User: Which surface of the Crinkler effector protein N-terminal domain-containing protein from Glomeromycetes does this antibody Fv cover?

Target: MLGCIILGEENAFPVDFDTNKTIGHLKGAIKEQAGLVEPAHKLILWRVNIPENEKYEIHEGINIKEMFRGEKLVSDLKTIGQVFKIPPPSEHIHIIVELPATTVLMNRNINILSTI

Starting Fv: VH: DVQLQESGPSLVKPSQTLSLTCSVTGDSITSGIYSWIRKFPGNRLEYMGYVNVKGEVRYNPSLKSRISITRDTSKNQYYLDLNSVTTEDTATYYCANYPKGYWGQGTLVTVSA VL: DIVLTQSPATLSVTPGNSVSLSCRASQSVYERLHWYQQKSHESPRLLIKFADERASGIPSRFSGSGSGTDFTLSINSVETEDFGMYFCQQVYSSPKTFGGGTKLEIK

Here is the predicted structure of the unmutated complex.
Amino acid sequence: MLGCIILGEENAFPVDFDTNKTIGHLKGAIKEQAGLVEPAHKLILWRVNIPENEKYEIHEGINIKEMFRGEKLVSDLKTIGQVFKIPPPSEHIHIIVELPATTVLMNRNINILSTI
Amino acid sequence: DVQLQESGPSLVKPSQTLSLTCSVTGDSITSGIYSWIRKFPGNRLEYMGYVNVKGEVRYNPSLKSRISITRDTSKNQYYLDLNSVTTEDTATYYCANYPKGYWGQGTLVTVSA
Amino acid sequence: DIVLTQSPATLSVTPGNSVSLSCRASQSVYERLHWYQQKSHESPRLLIKFADERASGIPSRFSGSGSGTDFTLSINSVETEDFGMYFCQQVYSSPKTFGGGTKLEIK
């Protein structure tokens, strides 16, 4: 399993994987597991290796590359086995999911309007 | 071009509270992790704790009952309070940010009767 | 707490020669290890991030290697401004502990 967290959320969640499937398939599985409305191919994935008990360092606005040596996954066509060490370390966050900037702005505007 | 500067008393009596201020310029203290680190005589470094982007704190368990880290985002400052000090708390105290890795100049605090 | 053991405690070198400094972790910290330089009466300076990545502005004579529990800082052709203390820090698990340091001094 790969440990995933959506940037700005507090809880990690597991996603099952097949090493022969692509990063694009992984994005689809993440969208389904997390119930995201965003199109799967627009999800931005960062490969990381963070112990789960250190997840409180993960916040919106951080530099994922500087903070965690994160690597943005730019090819949806690479296989999961090409990208991740198998087996991945247990009790770790392996993926930070970044939502597209347009979605973040829309969610912020909806929250502002709903407070009236 | 981030700069950090520690300020506070250089001499504290045993059993009192050591209180330090870190003033930050060139970046917002809400944009990263800001920490306190001290260096004892003999060059031993100890990570004391930090405040994150949301204002949440994490402390070294060895100090948990005595340490408090707080911040004032309007002044772009964060603070260290260390209660019930002894002569073993004599050290140079640094503020630092992470991940950028900038440190203040350090301030020597001596705990002596 | 993760213990970092640095060796040797003191390393004497003639300028122009190369040296290696060791840091060993009590458990795997993966690549999450940084190296700092601290000269007398100065703040620590970040040299190497994540075991092998030079920080901005650090000369290429500094390099890092290792993963897991065994890490090395290498300085090729030591210059006179390189003398001082060198510390490793693990950034894998809180508290983010430091090693005891290696003093690099002129032979």

Model: It covers helices and loops where the target's acidic E54, E57 and E66 mix with hydrophobic M67 and F68 and basic R69. Numbering runs sequentially along each chain. All structures and binding effects here are computed, not observed.

User: Give a verdict on heavy-chain I33L with light-chain R32K/Y92F: tighter, looser, or same binding?

Model: Tighter, by prediction, so this becomes the current lead. Light-chain K32 keeps the hydrogen bond to target F68's backbone, while F92 still rests against target P51 and H92 without tyrosine's hydrogen bond. Heavy-chain L33 touches target E57 but leaves M67. These contacts don't explain the gain.

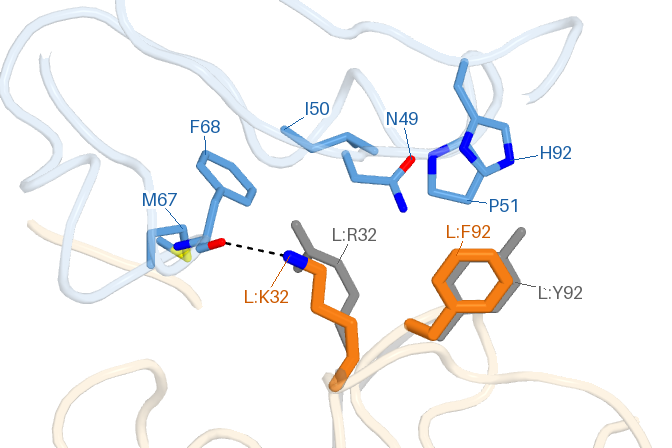
Light-chain R32K/Y92F near target P51, F68 and H92, with old side chains gray, new ones orange and target residues blue. Dashes in these pictures mark polar contacts in a single prediction; the text goes by what most predictions agree on, which may be fewer bonds.

User: Might heavy-chain Y98F with light-chain S93K/K96R be expected to bind more poorly?

Model: Yes, poorer binding is expected. Heavy-chain F98 lacks the hydroxyl that bonds to target M67's backbone, and light-chain R96, though still positive, loses the salt bridge to target E57. Either loss could matter.

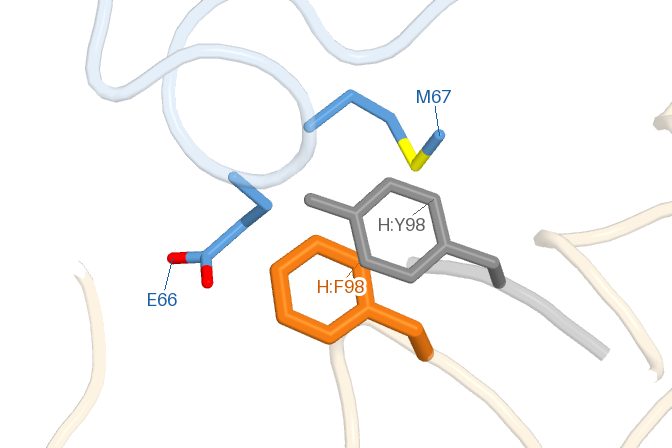
Heavy-chain Y98F beside target E66 and M67.

User: Do you estimate that heavy-chain Y50N/V53K/R58S with light-chain F92Y strengthens, weakens or preserves binding?

Model: Weakens, by this estimate. Heavy-chain S58 reaches target Y56 but gives up arginine's bonds to N53 and E54. Losing that positive charge may outweigh new hydrogen bonds to target E60 and H92.

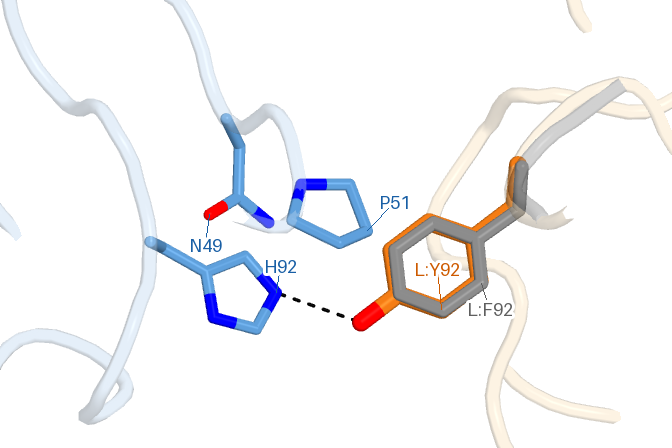
Light-chain F92Y beside target P51 and H92.

User: Against the current lead, does heavy-chain G32L/Y98N with light-chain Y30F/F50L improve binding?

Model: No, predicted binding declines sharply, and the Fv cannot be placed reliably. Removing rings may be responsible: in the lead, heavy-chain Y98 lies against target M67, and light-chain F50 against target E66, F68 and R69.

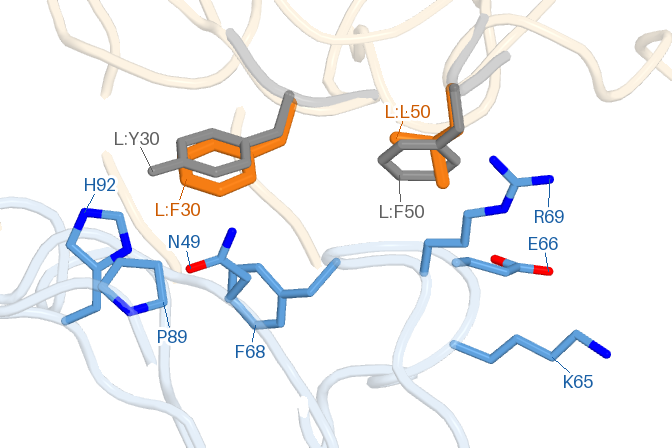
Light-chain Y30F/F50L overlaid on the lead's pose, near target F68, R69 and P89.

User: In what direction, if any, would heavy-chain K54Y with light-chain Y30N/S94A move binding?

Model: Steeply downward, in the prediction, leaving the new contacts unknown. Light-chain A94 lacks serine's hydroxyl for bonding to target E54, and N30 lacks the ring covering target P89 and H92. The heavy-chain replacement also alters a contact with target H59.

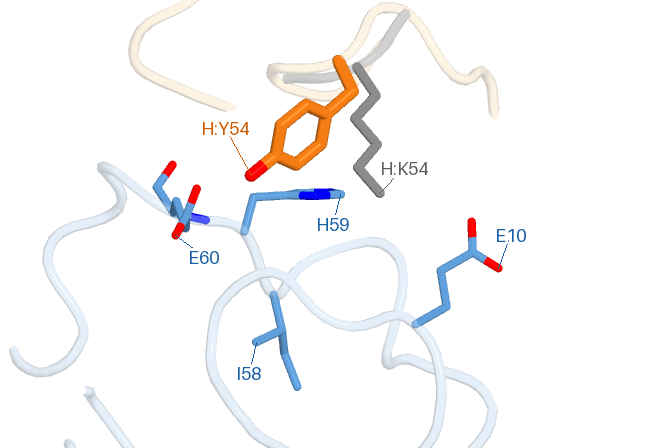
Heavy-chain K54Y overlaid on the lead's pose, near target H59.

User: Tighter, looser or the same for light-chain F50G/D52S/E53Y?

Model: Much looser, as computed, with no dependable binding arrangement. Glycine removes the ring lying against target E66, F68 and R69, and serine removes the charge paired with R69. That probably leaves this patch poorly held.

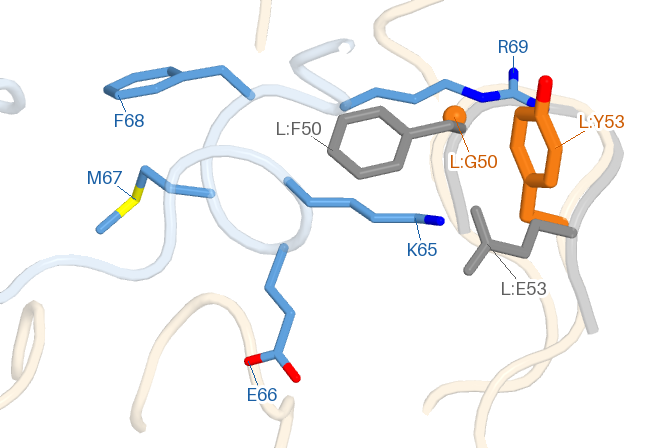
Light-chain F50G/E53Y overlaid on the lead's pose, near target E66 and R69.

User: Might heavy-chain L33H/N52H/V53N/Y98F bind more poorly?

Model: Yes, far poorer binding is expected. Heavy-chain H52 leans on target H59 but loses asparagine's hydrogen bonds to H59 and the Y56 backbone. Heavy-chain F98 only grazes target M67. New bonds to target E57 and E60 apparently cannot compensate.

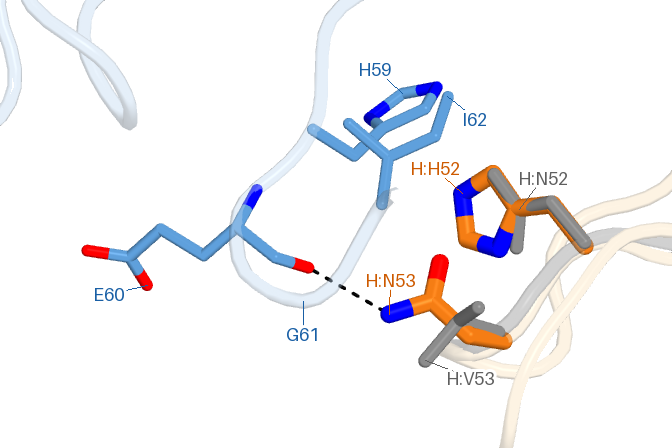
Heavy-chain N52H/V53N near target H59 and E60, with the lead overlaid on the new pose.

User: What is your estimate for heavy-chain Y50R/V53G with light-chain Y30W/E31D?

Model: It roughly preserves binding, by this estimate, so the lead stays. Heavy-chain R50 gains a salt bridge to target E57, and light-chain D31 one to target R69. Heavy-chain N52 loses its hydrogen bonds, however, so gains and losses may cancel.

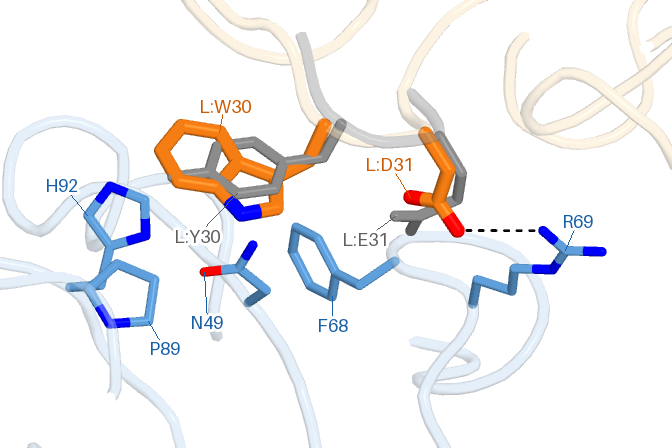
Light-chain Y30W/E31D near target N49, R69 and P89.

User: Does heavy-chain P99I with light-chain S93G/S94R improve on the current lead?

Model: No, modelled binding declines greatly, and no trustworthy complex emerges. In the lead, heavy-chain P99 nestles against target E66 and M67, and light-chain S94 bonds to target E54. Replacing proline and introducing glycine could reshape both loops.

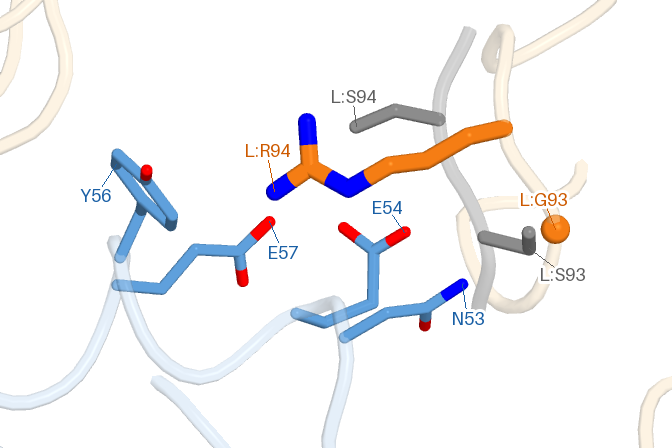
Light-chain S93G/S94R overlaid on the lead's pose, near target E54.

User: Which way, if any, would heavy-chain V53S with light-chain Y30H/K32T/F50V move binding?

Model: Far downward, as predicted, with the Fv's placement uncertain. Light-chain T32 may be too short to reach target F68's backbone as lysine does, and valine offers target E66, F68 and R69 less surface than phenylalanine.

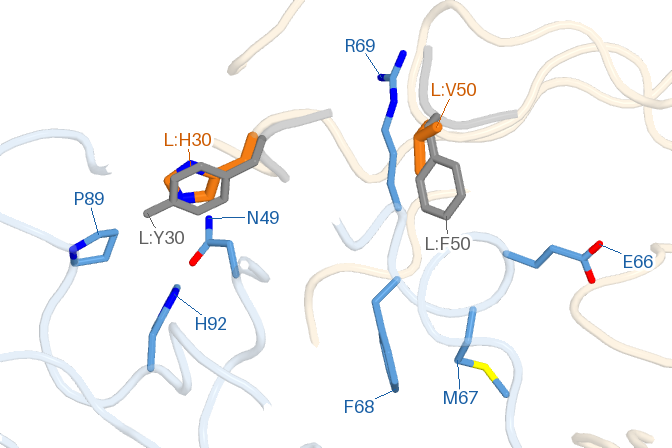
Light-chain Y30H/F50V overlaid on the lead's pose, near target F68 and P89.

User: What is the verdict on heavy-chain Y34W with light-chain V91P/F92Y/S93R?

Model: About the same predicted binding, so nothing carries forward. Light-chain R93 reaches target P51, whereas serine only brushes E54. Possibly offsetting this, heavy-chain R58 loses its salt bridge to target E54, and light-chain K32 its bond to target F68.

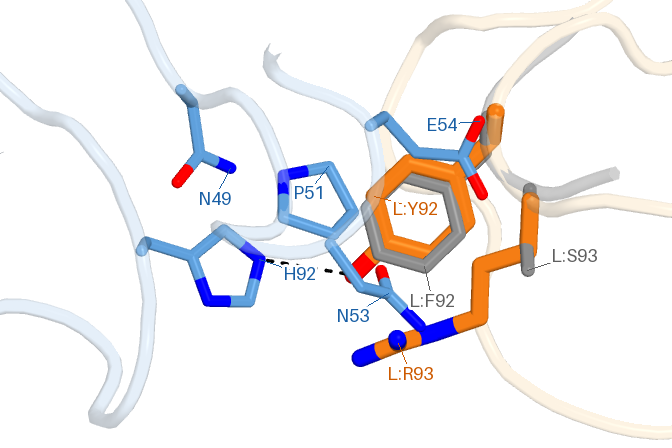
Light-chain F92Y/S93R near target P51 and H92.

User: Might heavy-chain V53I with light-chain F50R/D52L bind more poorly?

Model: Yes, much poorer binding is expected, without a credible docked structure. Target R69 loses its acidic partner and would face another arginine instead of an aromatic ring, so repulsion is plausible.

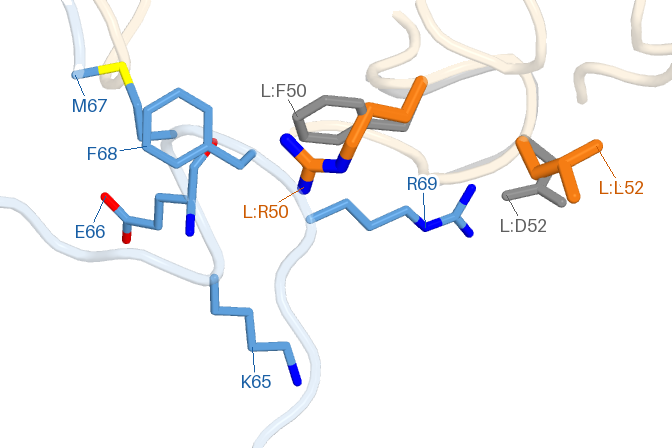
Light-chain F50R/D52L overlaid on the lead's pose, near target F68 and R69.

User: Would heavy-chain Y34W/R58K/G101D with light-chain S93R strengthen, weaken or preserve binding?

Model: Strengthen, by this estimate, making it the current lead. Heavy-chain K58 retains arginine's bonds to target N53 and E54, and light-chain R93 meets target P51. Heavy-chain W34 and D101 make no lasting target contact but may adjust the loops, since G32, L33 and Y50 gain contacts with target H59, M67 and Y56 respectively. The trial isolates no single cause.

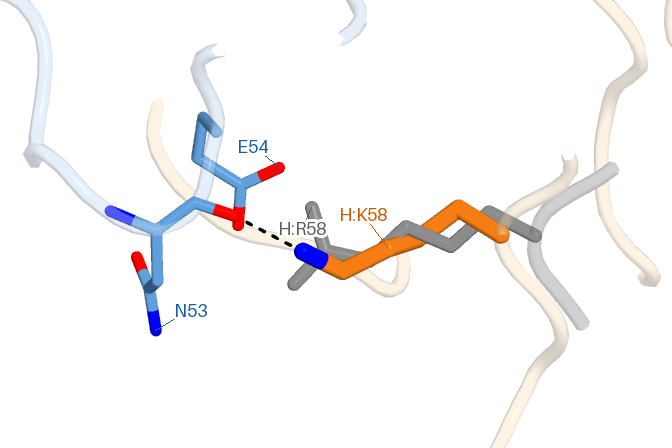
Heavy-chain R58K beside target N53 and E54.

User: Compared with that lead, does heavy-chain L33I with light-chain K49R/S94R improve binding?

Model: No, predicted binding declines steeply. Light-chain R94 trades serine's hydrogen bonds to target E54 for a salt bridge and also reaches N53 and Y56. Yet the Fv shifts, and heavy-chain G32 and N52 lose their bonds to target H59 and Y56. Arginine may be too bulky for the original fit.

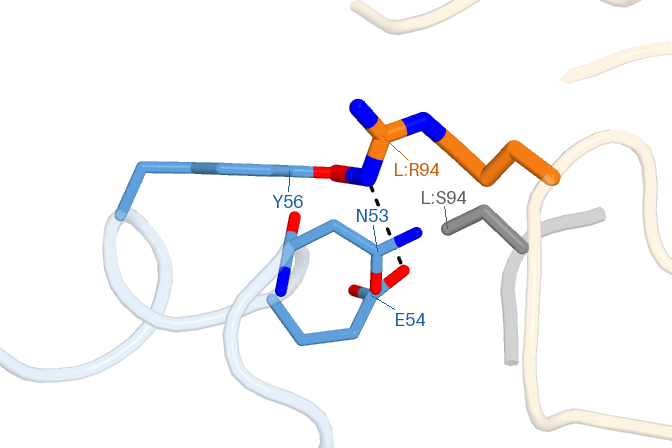
Light-chain S94R near target N53, E54 and Y56.

User: In what direction, if any, would heavy-chain E56N with light-chain E31R/F92L/K96H move binding?

Model: Sharply downward, as computed, with no reliable structure. Light-chain H96 probably cannot sustain lysine's salt bridge to target E57, R31 puts positive charge near target R69, and L92 lacks the ring against target P51 and H92.

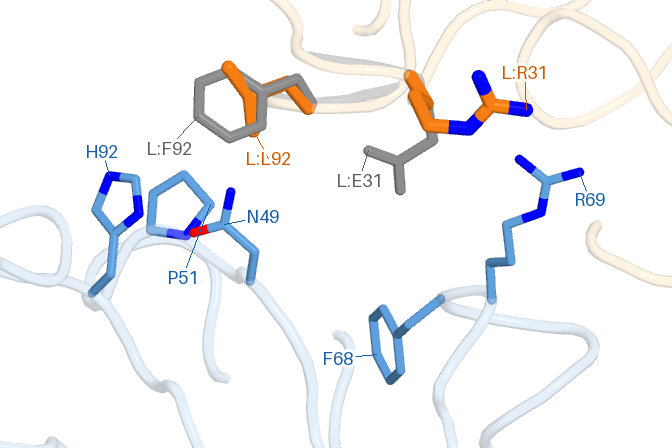
Light-chain E31R/F92L overlaid on the lead's pose, near target P51, R69 and H92.

User: Which design comes out best, and what does this target want?

Model: The best carries heavy-chain I33L/Y34W/R58K/G101D and light-chain R32K/Y92F/S93R. Its interface is modelled confidently, and its predicted binding is far better than the starting design's.

Best design: VH: DVQLQESGPSLVKPSQTLSLTCSVTGDSITSGLWSWIRKFPGNRLEYMGYVNVKGEVKYNPSLKSRISITRDTSKNQYYLDLNSVTTEDTATYYCANYPKDYWGQGTLVTVSA VL: DIVLTQSPATLSVTPGNSVSLSCRASQSVYEKLHWYQQKSHESPRLLIKFADERASGIPSRFSGSGSGTDFTLSINSVETEDFGMYFCQQVFRSPKTFGGGTKLEIK

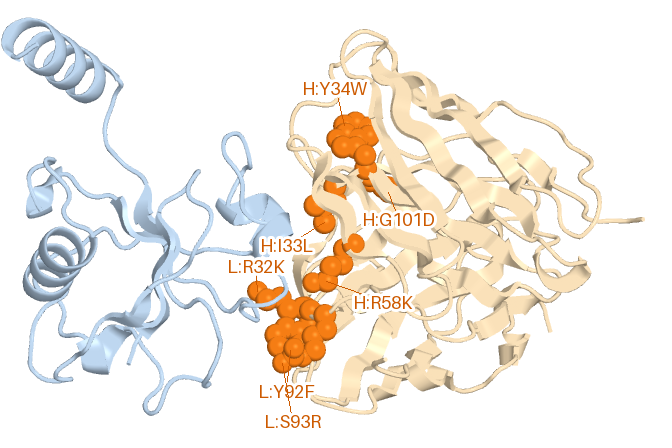
The whole final complex, with target pale blue, binder pale orange and replaced side chains as orange spheres.

Because replacements come in groups, each position's role is an inference. The predictions favor aromatic light-chain F50 and acidic D52 around target R69, a ring at light-chain 92 against target P51 and H92, and heavy-chain Y98, hydroxyl included, with P99 at target M67.

For the target's acids, they favor small, hydrogen-bonding light-chain S94 and positive heavy-chain K58 at E54, light-chain K96 at E57, and heavy-chain K100 at E66. Heavy-chain N52 adds an amide for target Y56's backbone.

They disfavor designs that remove light-chain F50's ring, put alanine or arginine at light-chain 94, or bring positive charge to light-chain 31 or 50, near target R69. Extra salt bridges appear to offer little when existing hydrogen bonds are lost in exchange.